Mutating a nanobody against a Bacteroidales thioredoxin

A leucine in a surface loop was the landmark of this site on the thiol reductase thioredoxin from Bacteroidales, offering both a hydrophobic side chain and a backbone available for hydrogen bonding. The binder was a nanobody, numbered here sequentially along its chain. All structures and effects of mutation came from computation, and none was measured experimentally.

Target sequence: MESSIKFTPESWEHFVTQNDAVLLYLYNTGCDICNTLRPKVKALVEQKFPKIKLVIINATDNLEFAAQIRMLSVPGIILYMEGKEMFRANGLIALSDFELKIRRPYEMMFE

Starting nanobody: QVQLQESGGGLVQAGGSLRLSCAASGNIDGNAAKGWYRQAPGKEREFVAAITYGGTAAYADSVKGRFTISRDNAKNTVYLQMNSLKPEDTAVYYCASSNPQYWGQGTQVTVSS

Here is the predicted structure of the unmutated complex.
Amino acid sequence: MESSIKFTPESWEHFVTQNDAVLLYLYNTGCDICNTLRPKVKALVEQKFPKIKLVIINATDNLEFAAQIRMLSVPGIILYMEGKEMFRANGLIALSDFELKIRRPYEMMFE
Amino acid sequence: QVQLQESGGGLVQAGGSLRLSCAASGNIDGNAAKGWYRQAPGKEREFVAAITYGGTAAYADSVKGRFTISRDNAKNTVYLQMNSLKPEDTAVYYCASSNPQYWGQGTQVTVSS
Repeated sequence: MESSIKFTPESWEHFVTQNDAVLLYLYNTGCDICNTLRPKVKALVEQKFPKIKLVIINATDNLEFAAQIRMLSVPGIILYMEGKEMFRANGLIALSDFELKIRRPYEMMFE
Repeated sequence: QVQLQESGGGLVQAGGSLRLSCAASGNIDGNAAKGWYRQAPGKEREFVAAITYGGTAAYADSVKGRFTISRDNAKNTVYLQMNSLKPEDTAVYYCASSNPQYWGQGTQVTVSS
């Protein structure tokens, strides 16, 4: 889901607790690595982890939100399961390593 | 390894001012946003202010209008100007960079009544 809705810390906490699994993807418009990675993250979730709700947020337009969750670098990725952060990564993200990190919690939760 | 060195804390009376500095070293800090966080005794760290490399800033509601974050990119240093200080601003203040799992020791700010 590419959200046009701005999250506050409170509404974000509510959102991640209301959904079994959430993957947050943070980008900026001028970030070439972010723009290359974004469609690959979307395809990965859609094809291999369809029970994860993908949320894509522009970090520059949401600097306070990004700072509140302590993700000051893009691209940024955070997986939440049952309202709890499972892991995060930022900067140069190897998507194959990321897939492996999602797979084990995903299988444990949705088997 | 990212090294963050906070300085400029101290004891000040309510209504007073302090200016904090955070010098950062390492290769991940060039274009990343930087920020200030604080932790009062018995509480979790909370967001105070953040600034992008280009100078766009964001603030927690509790400090808007009183605190100003700025950066000197040539010195890889971020500043927090704290005005109109209140006792509730008492905390250890930490600087963070793009990878906030690395924190400095912090600098104590104590605001007396």

That leucine, Leu72, initially formed a backbone hydrogen bond with the binder's Ala33 in CDR1. The binder's Phe47, Ala50, Thr52 and Ala58 covered a target helix bearing Leu63, Glu64, Ala67 and Gln68, while its Tyr37, Pro100 and Trp103 met the target's Arg70. Every mutation below was in the nanobody, and each mutant was compared with the reference, the best design up to that point.

P100Y, in CDR3, was predicted to bind more weakly. Proline had rested against the target's Arg70, whereas the tyrosine mutant could not be placed reliably. The loop may have needed proline's rigidity or compact shape.

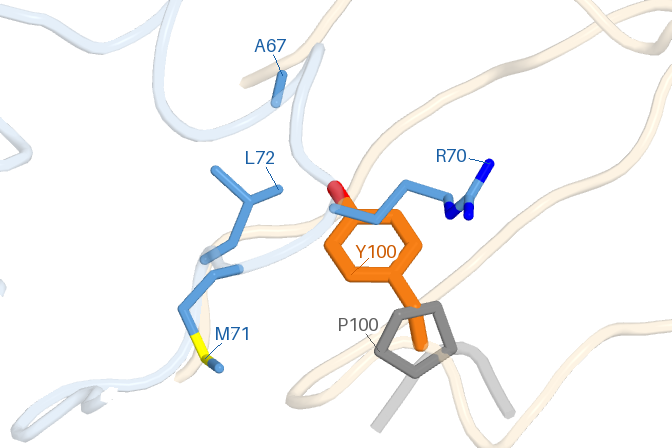
P100Y near the target's Arg70 and Leu72, with the old side chain gray, the new one orange and target residues blue. The close-ups each come from a single predicted structure, whose polar contacts are dashed; the text counts only contacts that most of the models share.

S98G, also in CDR3, increased predicted affinity and became the reference. Serine had leaned against the target's Ser73, while glycine only grazed Leu72 and Ser73. Less contact does not itself explain a gain, but removing the side chain may have relieved crowding or freed the backbone.

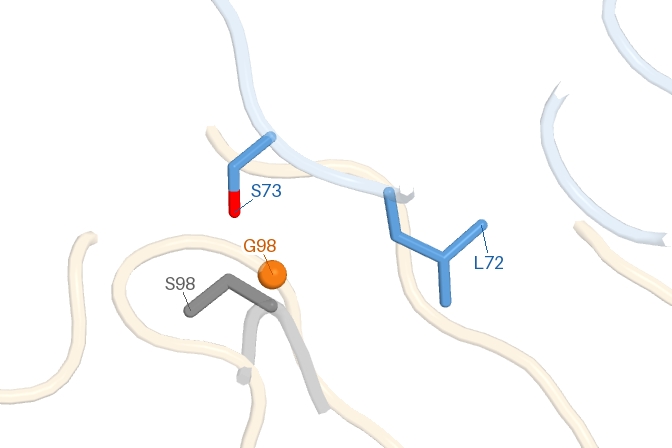
S98G beside the target's Leu72 and Ser73.

G35Y, in CDR1, left predicted affinity about the same. Tyrosine reached the target's Ala67 and Leu72, and the binder's Asn99 and Gln101 gained contacts, but Ala33 lost its hold on Leu72. Gains and losses apparently cancelled, and glycine stayed.

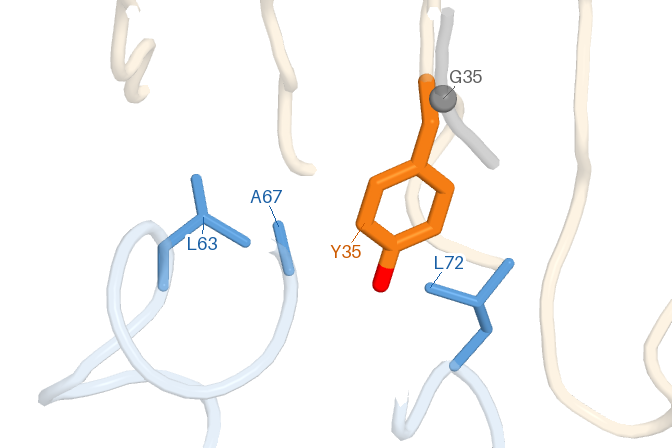
G35Y with the target's Leu63, Ala67 and Leu72.

G35T, G98L and Q101R together underperformed badly in silico. The original residues had lightly brushed the target's Leu72, Ser73 and Asn90, and the mutant found no dependable placement. Added bulk was a plausible cause, though no single mutation could be blamed.

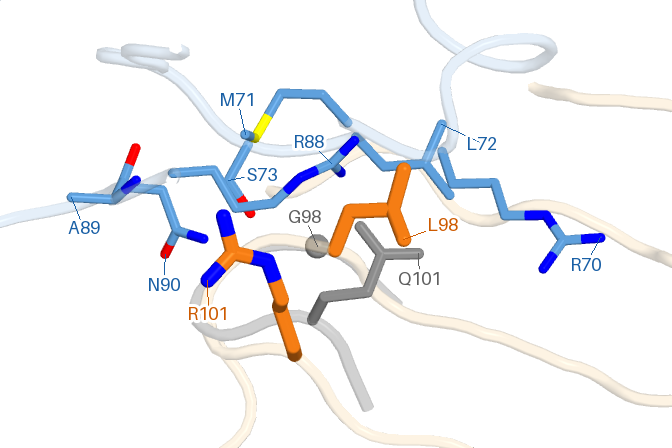
G98L and Q101R laid onto the earlier pose, near the target's Arg70 to Ser73 and Arg88 to Asn90.

Predicted affinity fell sharply with A50I, A58P and N99E. In CDR2, Ile50 reached beyond the target's Leu63 to Ala67 and Leu72, and Pro58 kept alanine's contacts. Glu99 settled against the target's Ser73. The binder's Gln101 gained contacts, but Ala33 let go of Leu72 and Phe47 of Glu64, suggesting that the new packing disturbed the old.

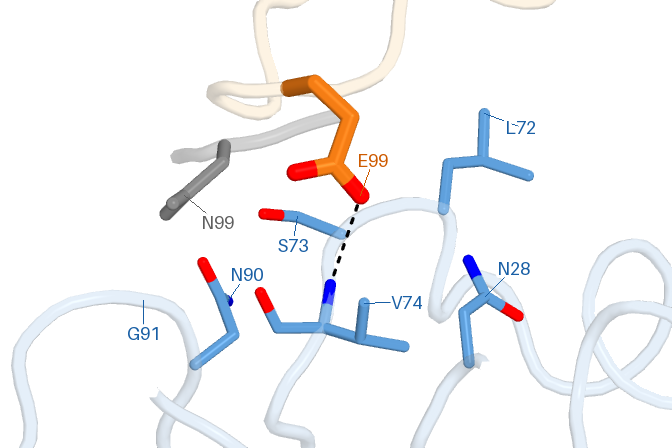
N99E near the target's Ser73, Val74 and Asn90.

A50V alone made no clear difference in silico. Valine kept the contact with the target's Leu63 and added Ala67. There seemed to be room for this small enlargement but no reward, so alanine remained.

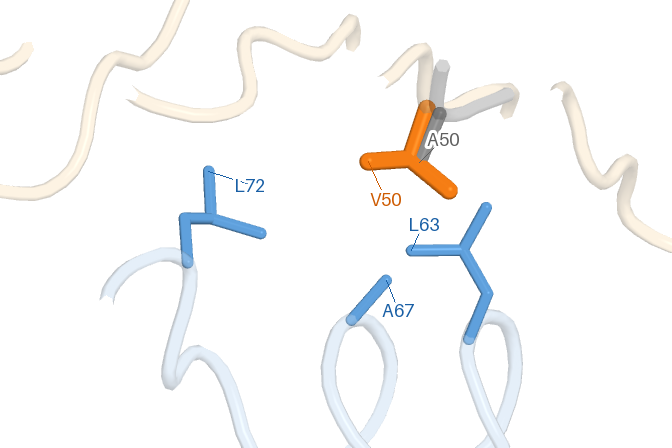
A50V facing the target's Leu63, Ala67 and Leu72.

The G35S, A50F and A58V mutant was predicted to bind far more weakly. Ser35 made no lasting contact, Val58 kept alanine's partners, and Phe50 extended to the target's Ala67 and Leu72. The nanobody shifted, forming new hydrogen bonds but separating Ala33 from the target's Leu72 and Thr52 from its Leu63. The large ring may have acted as a wedge, although it was not tested alone.

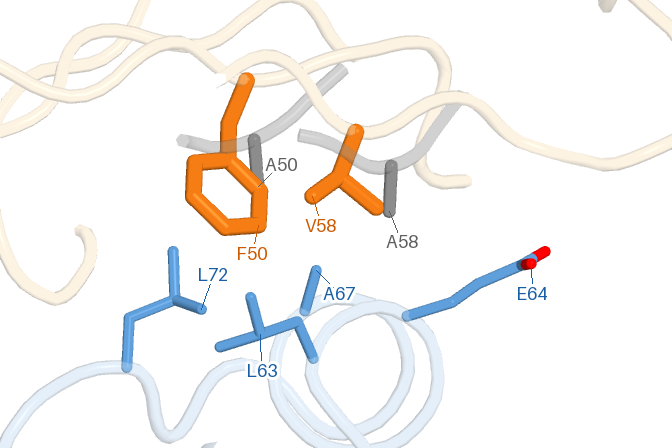
A50F and A58V against the target's Leu63, Glu64, Ala67 and Leu72.

Q101P, in CDR3, outperformed the reference in silico and replaced it. Glutamine had grazed the target's Asn90, and proline merely grazed Arg70, but the binder's Asn99 gained hydrogen bonds to the target's Ala89 and Asn90. Proline restricts the backbone, so it probably helped by positioning its neighbors.

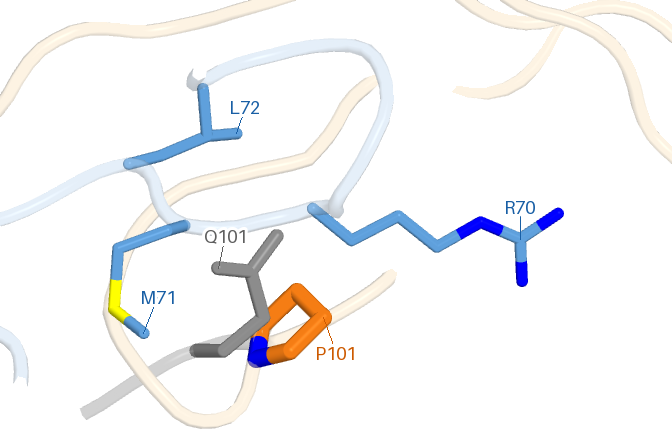
Q101P near the target's Arg70, Met71 and Leu72.

S97I, G98N and N99S, all in CDR3, greatly decreased predicted affinity. Ile97 lost a faint contact with the target's Leu72, and Asn98 lacked the backbone hydrogen bond that glycine by then made to that residue. Ser99 still touched the target's Asn90 but gave up asparagine's hydrogen bonds and its contact with Met71. The loop's grip seemed to have loosened at several points.

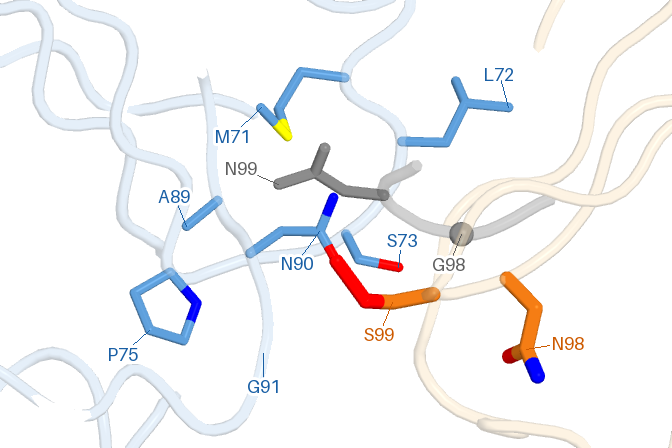
G98N and N99S near the target's Leu72, Ser73, Ala89 and Asn90.

With A50R, predicted affinity dropped steeply. Alanine had sat against the target's Leu63, and the arginine mutant yielded no trustworthy arrangement. A long, charged side chain was presumably ill suited to this small hydrophobic space.

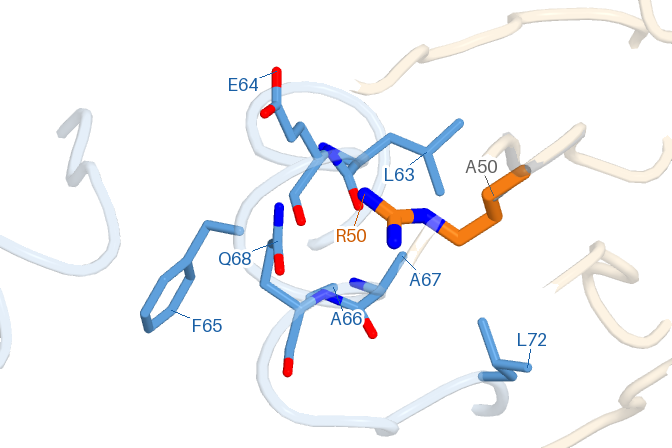
A50R laid onto the earlier pose, among the target's Leu63, Ala67 and Leu72.

D29S, K34M and N99Y together were predicted to bind more tightly, and all were carried forward. The CDR1 positions 29 and 34 made no stable target contact before or after. Tyr99 lay against the target's Met71, Arg88, Ala89 and Asn90 and hydrogen bonded to the backbone of Arg88 and Ala89, as suits a broad ring with a polar tip.

The binder's Gly98 lost its bond to Leu72, but its Asn31 now touched the target's Cys31 and Val74 and paired with the Val74 backbone. Tyrosine was the most visible contributor, though the credit belonged to the set.

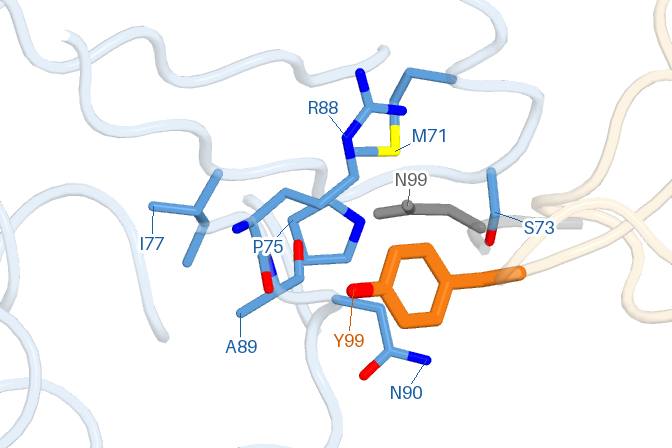
N99Y with the target's Met71, Arg88, Ala89 and Asn90.

G30R, in CDR1, had little effect on predicted affinity and was not kept. Neither residue engaged the target consistently, so the new charge apparently found no partner.

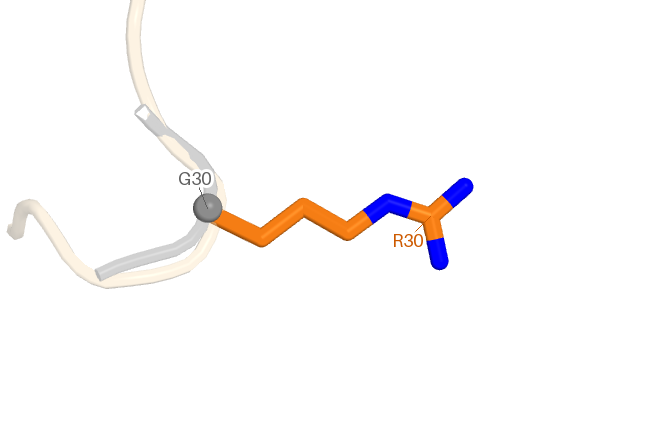
G30R, with no target residue close enough to be drawn.

A33Q, G98Y and Y99Q underperformed by a wide margin in silico. Ala33 had bonded to the target's Leu72, Gly98 had sat beside it, and Tyr99 had covered Arg88 to Asn90. Enlarging the small residues while removing the ring left no credible complex, and the effects could not be separated.

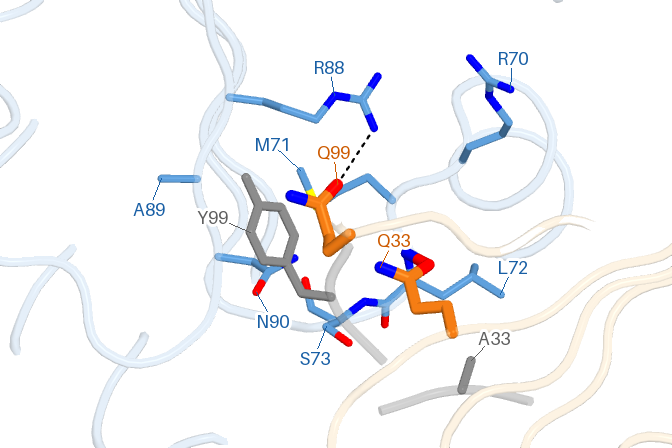
A33Q and Y99Q near the target's Leu72, Arg88, Ala89 and Asn90.

A50M was predicted to bind much more weakly. Methionine extended past the target's Leu63 to Ala67 and Leu72. The binder's Thr56 reached Leu63 and its Lys64 formed a salt bridge with the target's Glu64, while its Asn31 left the target's Cys31. These added contacts did not help, which suggested that even an uncharged, flexible side chain could be too large here.

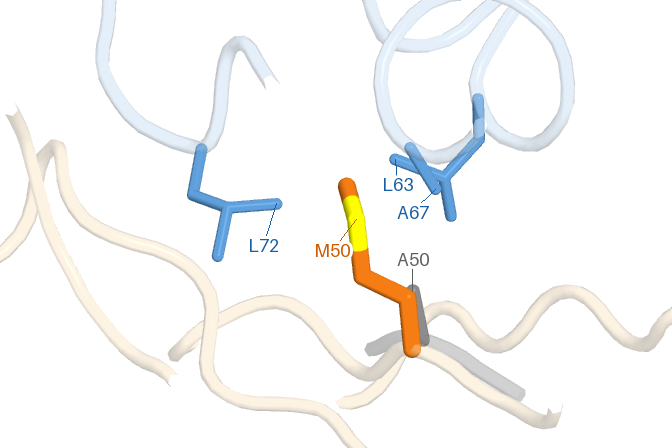
A50M with the target's Leu63, Ala67 and Leu72.

Predicted affinity hardly moved with Y59R, in CDR2, and tyrosine stayed. Both residues only skimmed the target's Glu64, so the opposite charges made no salt bridge. The binder's Tyr37 lost its packing against Arg70 without evident cost.

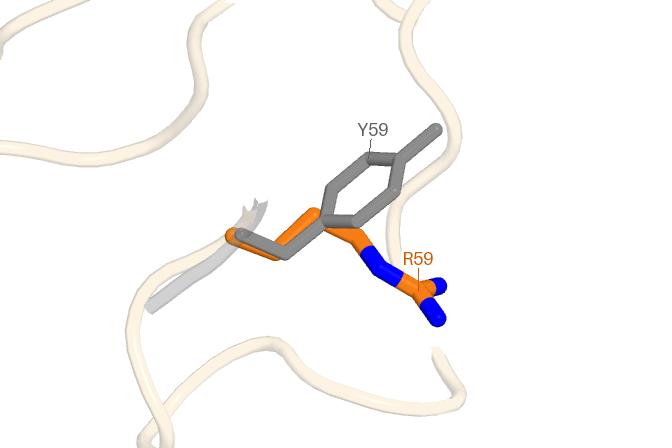
Y59R, with no target residue within drawing range.

S97Y, in CDR3, performed on a par with the reference in silico and was set aside. Serine had scarcely reached the target's Leu72 and tyrosine made no persistent contact, so the ring probably lay outside the interface.

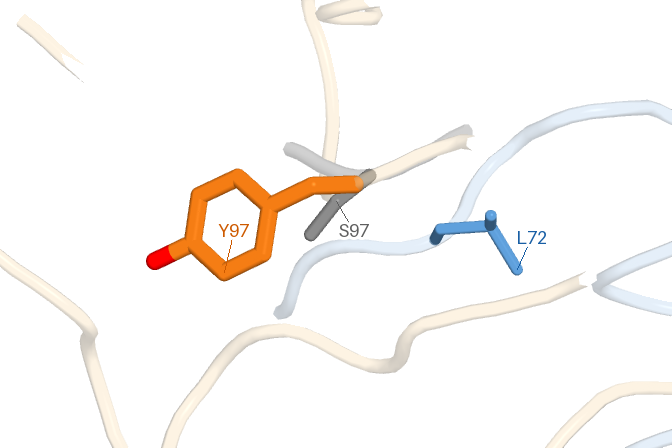
S97Y near the target's Leu72.

N31I, in CDR1, decreased predicted affinity. Asparagine had touched the target's Cys31 and Val74 and bonded to the Val74 backbone, whereas isoleucine only brushed Leu72. The binder's Ala32 picked up contacts with Leu72 and Ser73, evidently without compensating. A side-chain change thus cost a backbone bond, perhaps because branched isoleucine favors a different loop shape.

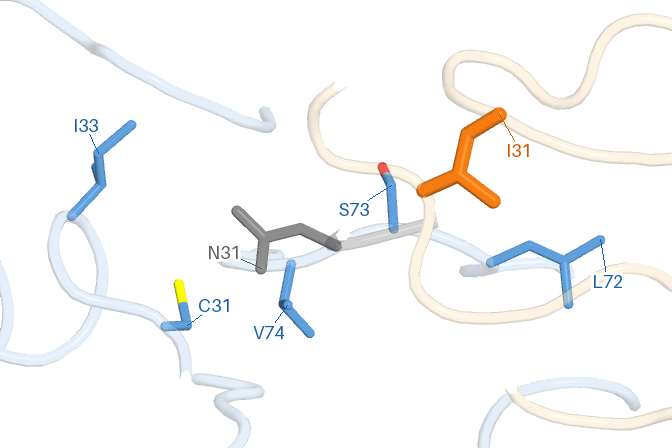
N31I near the target's Cys31, Leu72 and Val74.

The CDR3 mutant P101A underperformed in silico. Proline had only glancing contact with the target's Arg70 and Leu72, and alanine had none that lasted. Since proline had also surpassed glutamine, its constraint on the backbone was the likeliest explanation.

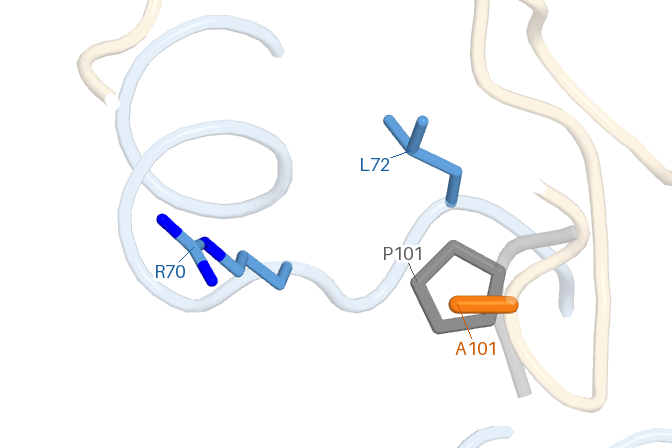
P101A near the target's Arg70 and Leu72.

Y99K, in CDR3, was predicted to bind more weakly. Lysine kept none of tyrosine's contacts with the target's Met71 and Arg88 to Asn90, and its charge may have been unwelcome near Arg88. New bonds from the binder's Lys64 to the target's Glu64 and from Gly98 to Ser73 did not make up the loss.

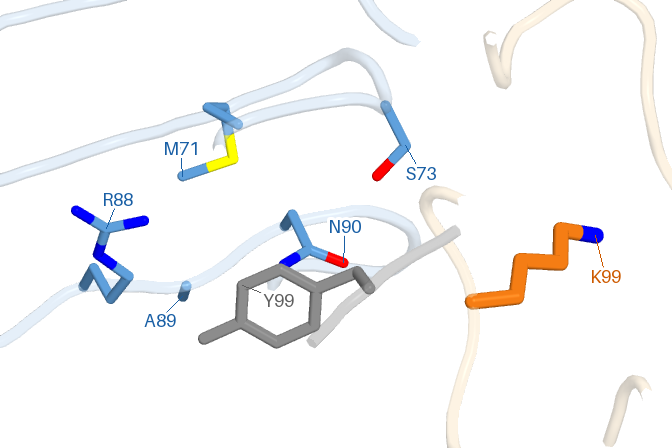
Y99K with the target's Met71, Arg88, Ala89 and Asn90.

The best design overall carried D29S, K34M, S98G, N99Y and Q101P. It had a confidently modelled interface and far outperformed the starting nanobody in silico.

Final nanobody: QVQLQESGGGLVQAGGSLRLSCAASGNISGNAAMGWYRQAPGKEREFVAAITYGGTAAYADSVKGRFTISRDNAKNTVYLQMNSLKPEDTAVYYCASGYPPYWGQGTQVTVSS

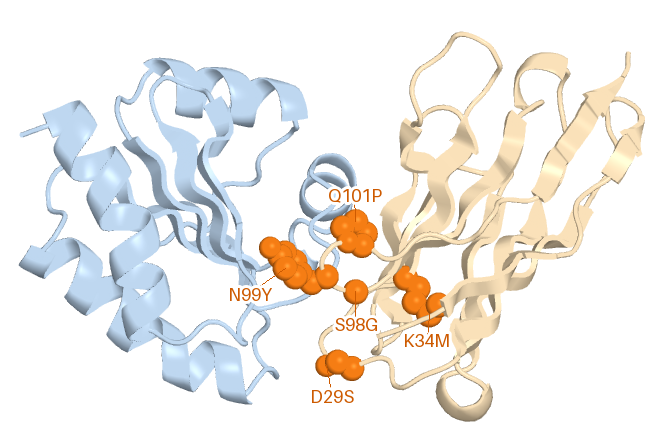
The final complex, with the target pale blue, the binder pale orange and side chains that differ from the start as orange spheres.

The predictions favored a binder that met the target's Leu72 loop backbone to backbone, with Ala33 pairing to Leu72 and Asn31 to Val74. In CDR3 they favored glycine at 98, prolines at 100 and 101, and tyrosine at 99 to cover the target's Met71 and Arg88 to Asn90. Against the helix, the binder's position 50 was best kept small and nonpolar, alanine or valine. Its Phe47, Thr52 and Ala58 covered the helix, and Tyr37 and Trp103 flanked the target's Arg70, though none of these was mutated alone.

The predictions argued against large side chains at 50, isoleucine at 31, lysine at 99 and the tested replacements of either proline. Bulk at 98 was suspect, but appeared only in combinations. The larger or charged residues tried singly at 30, 35, 59 and 97 brought no clear gain. In these models, the target rewarded a close fit and well-shaped loops more than additional contacts.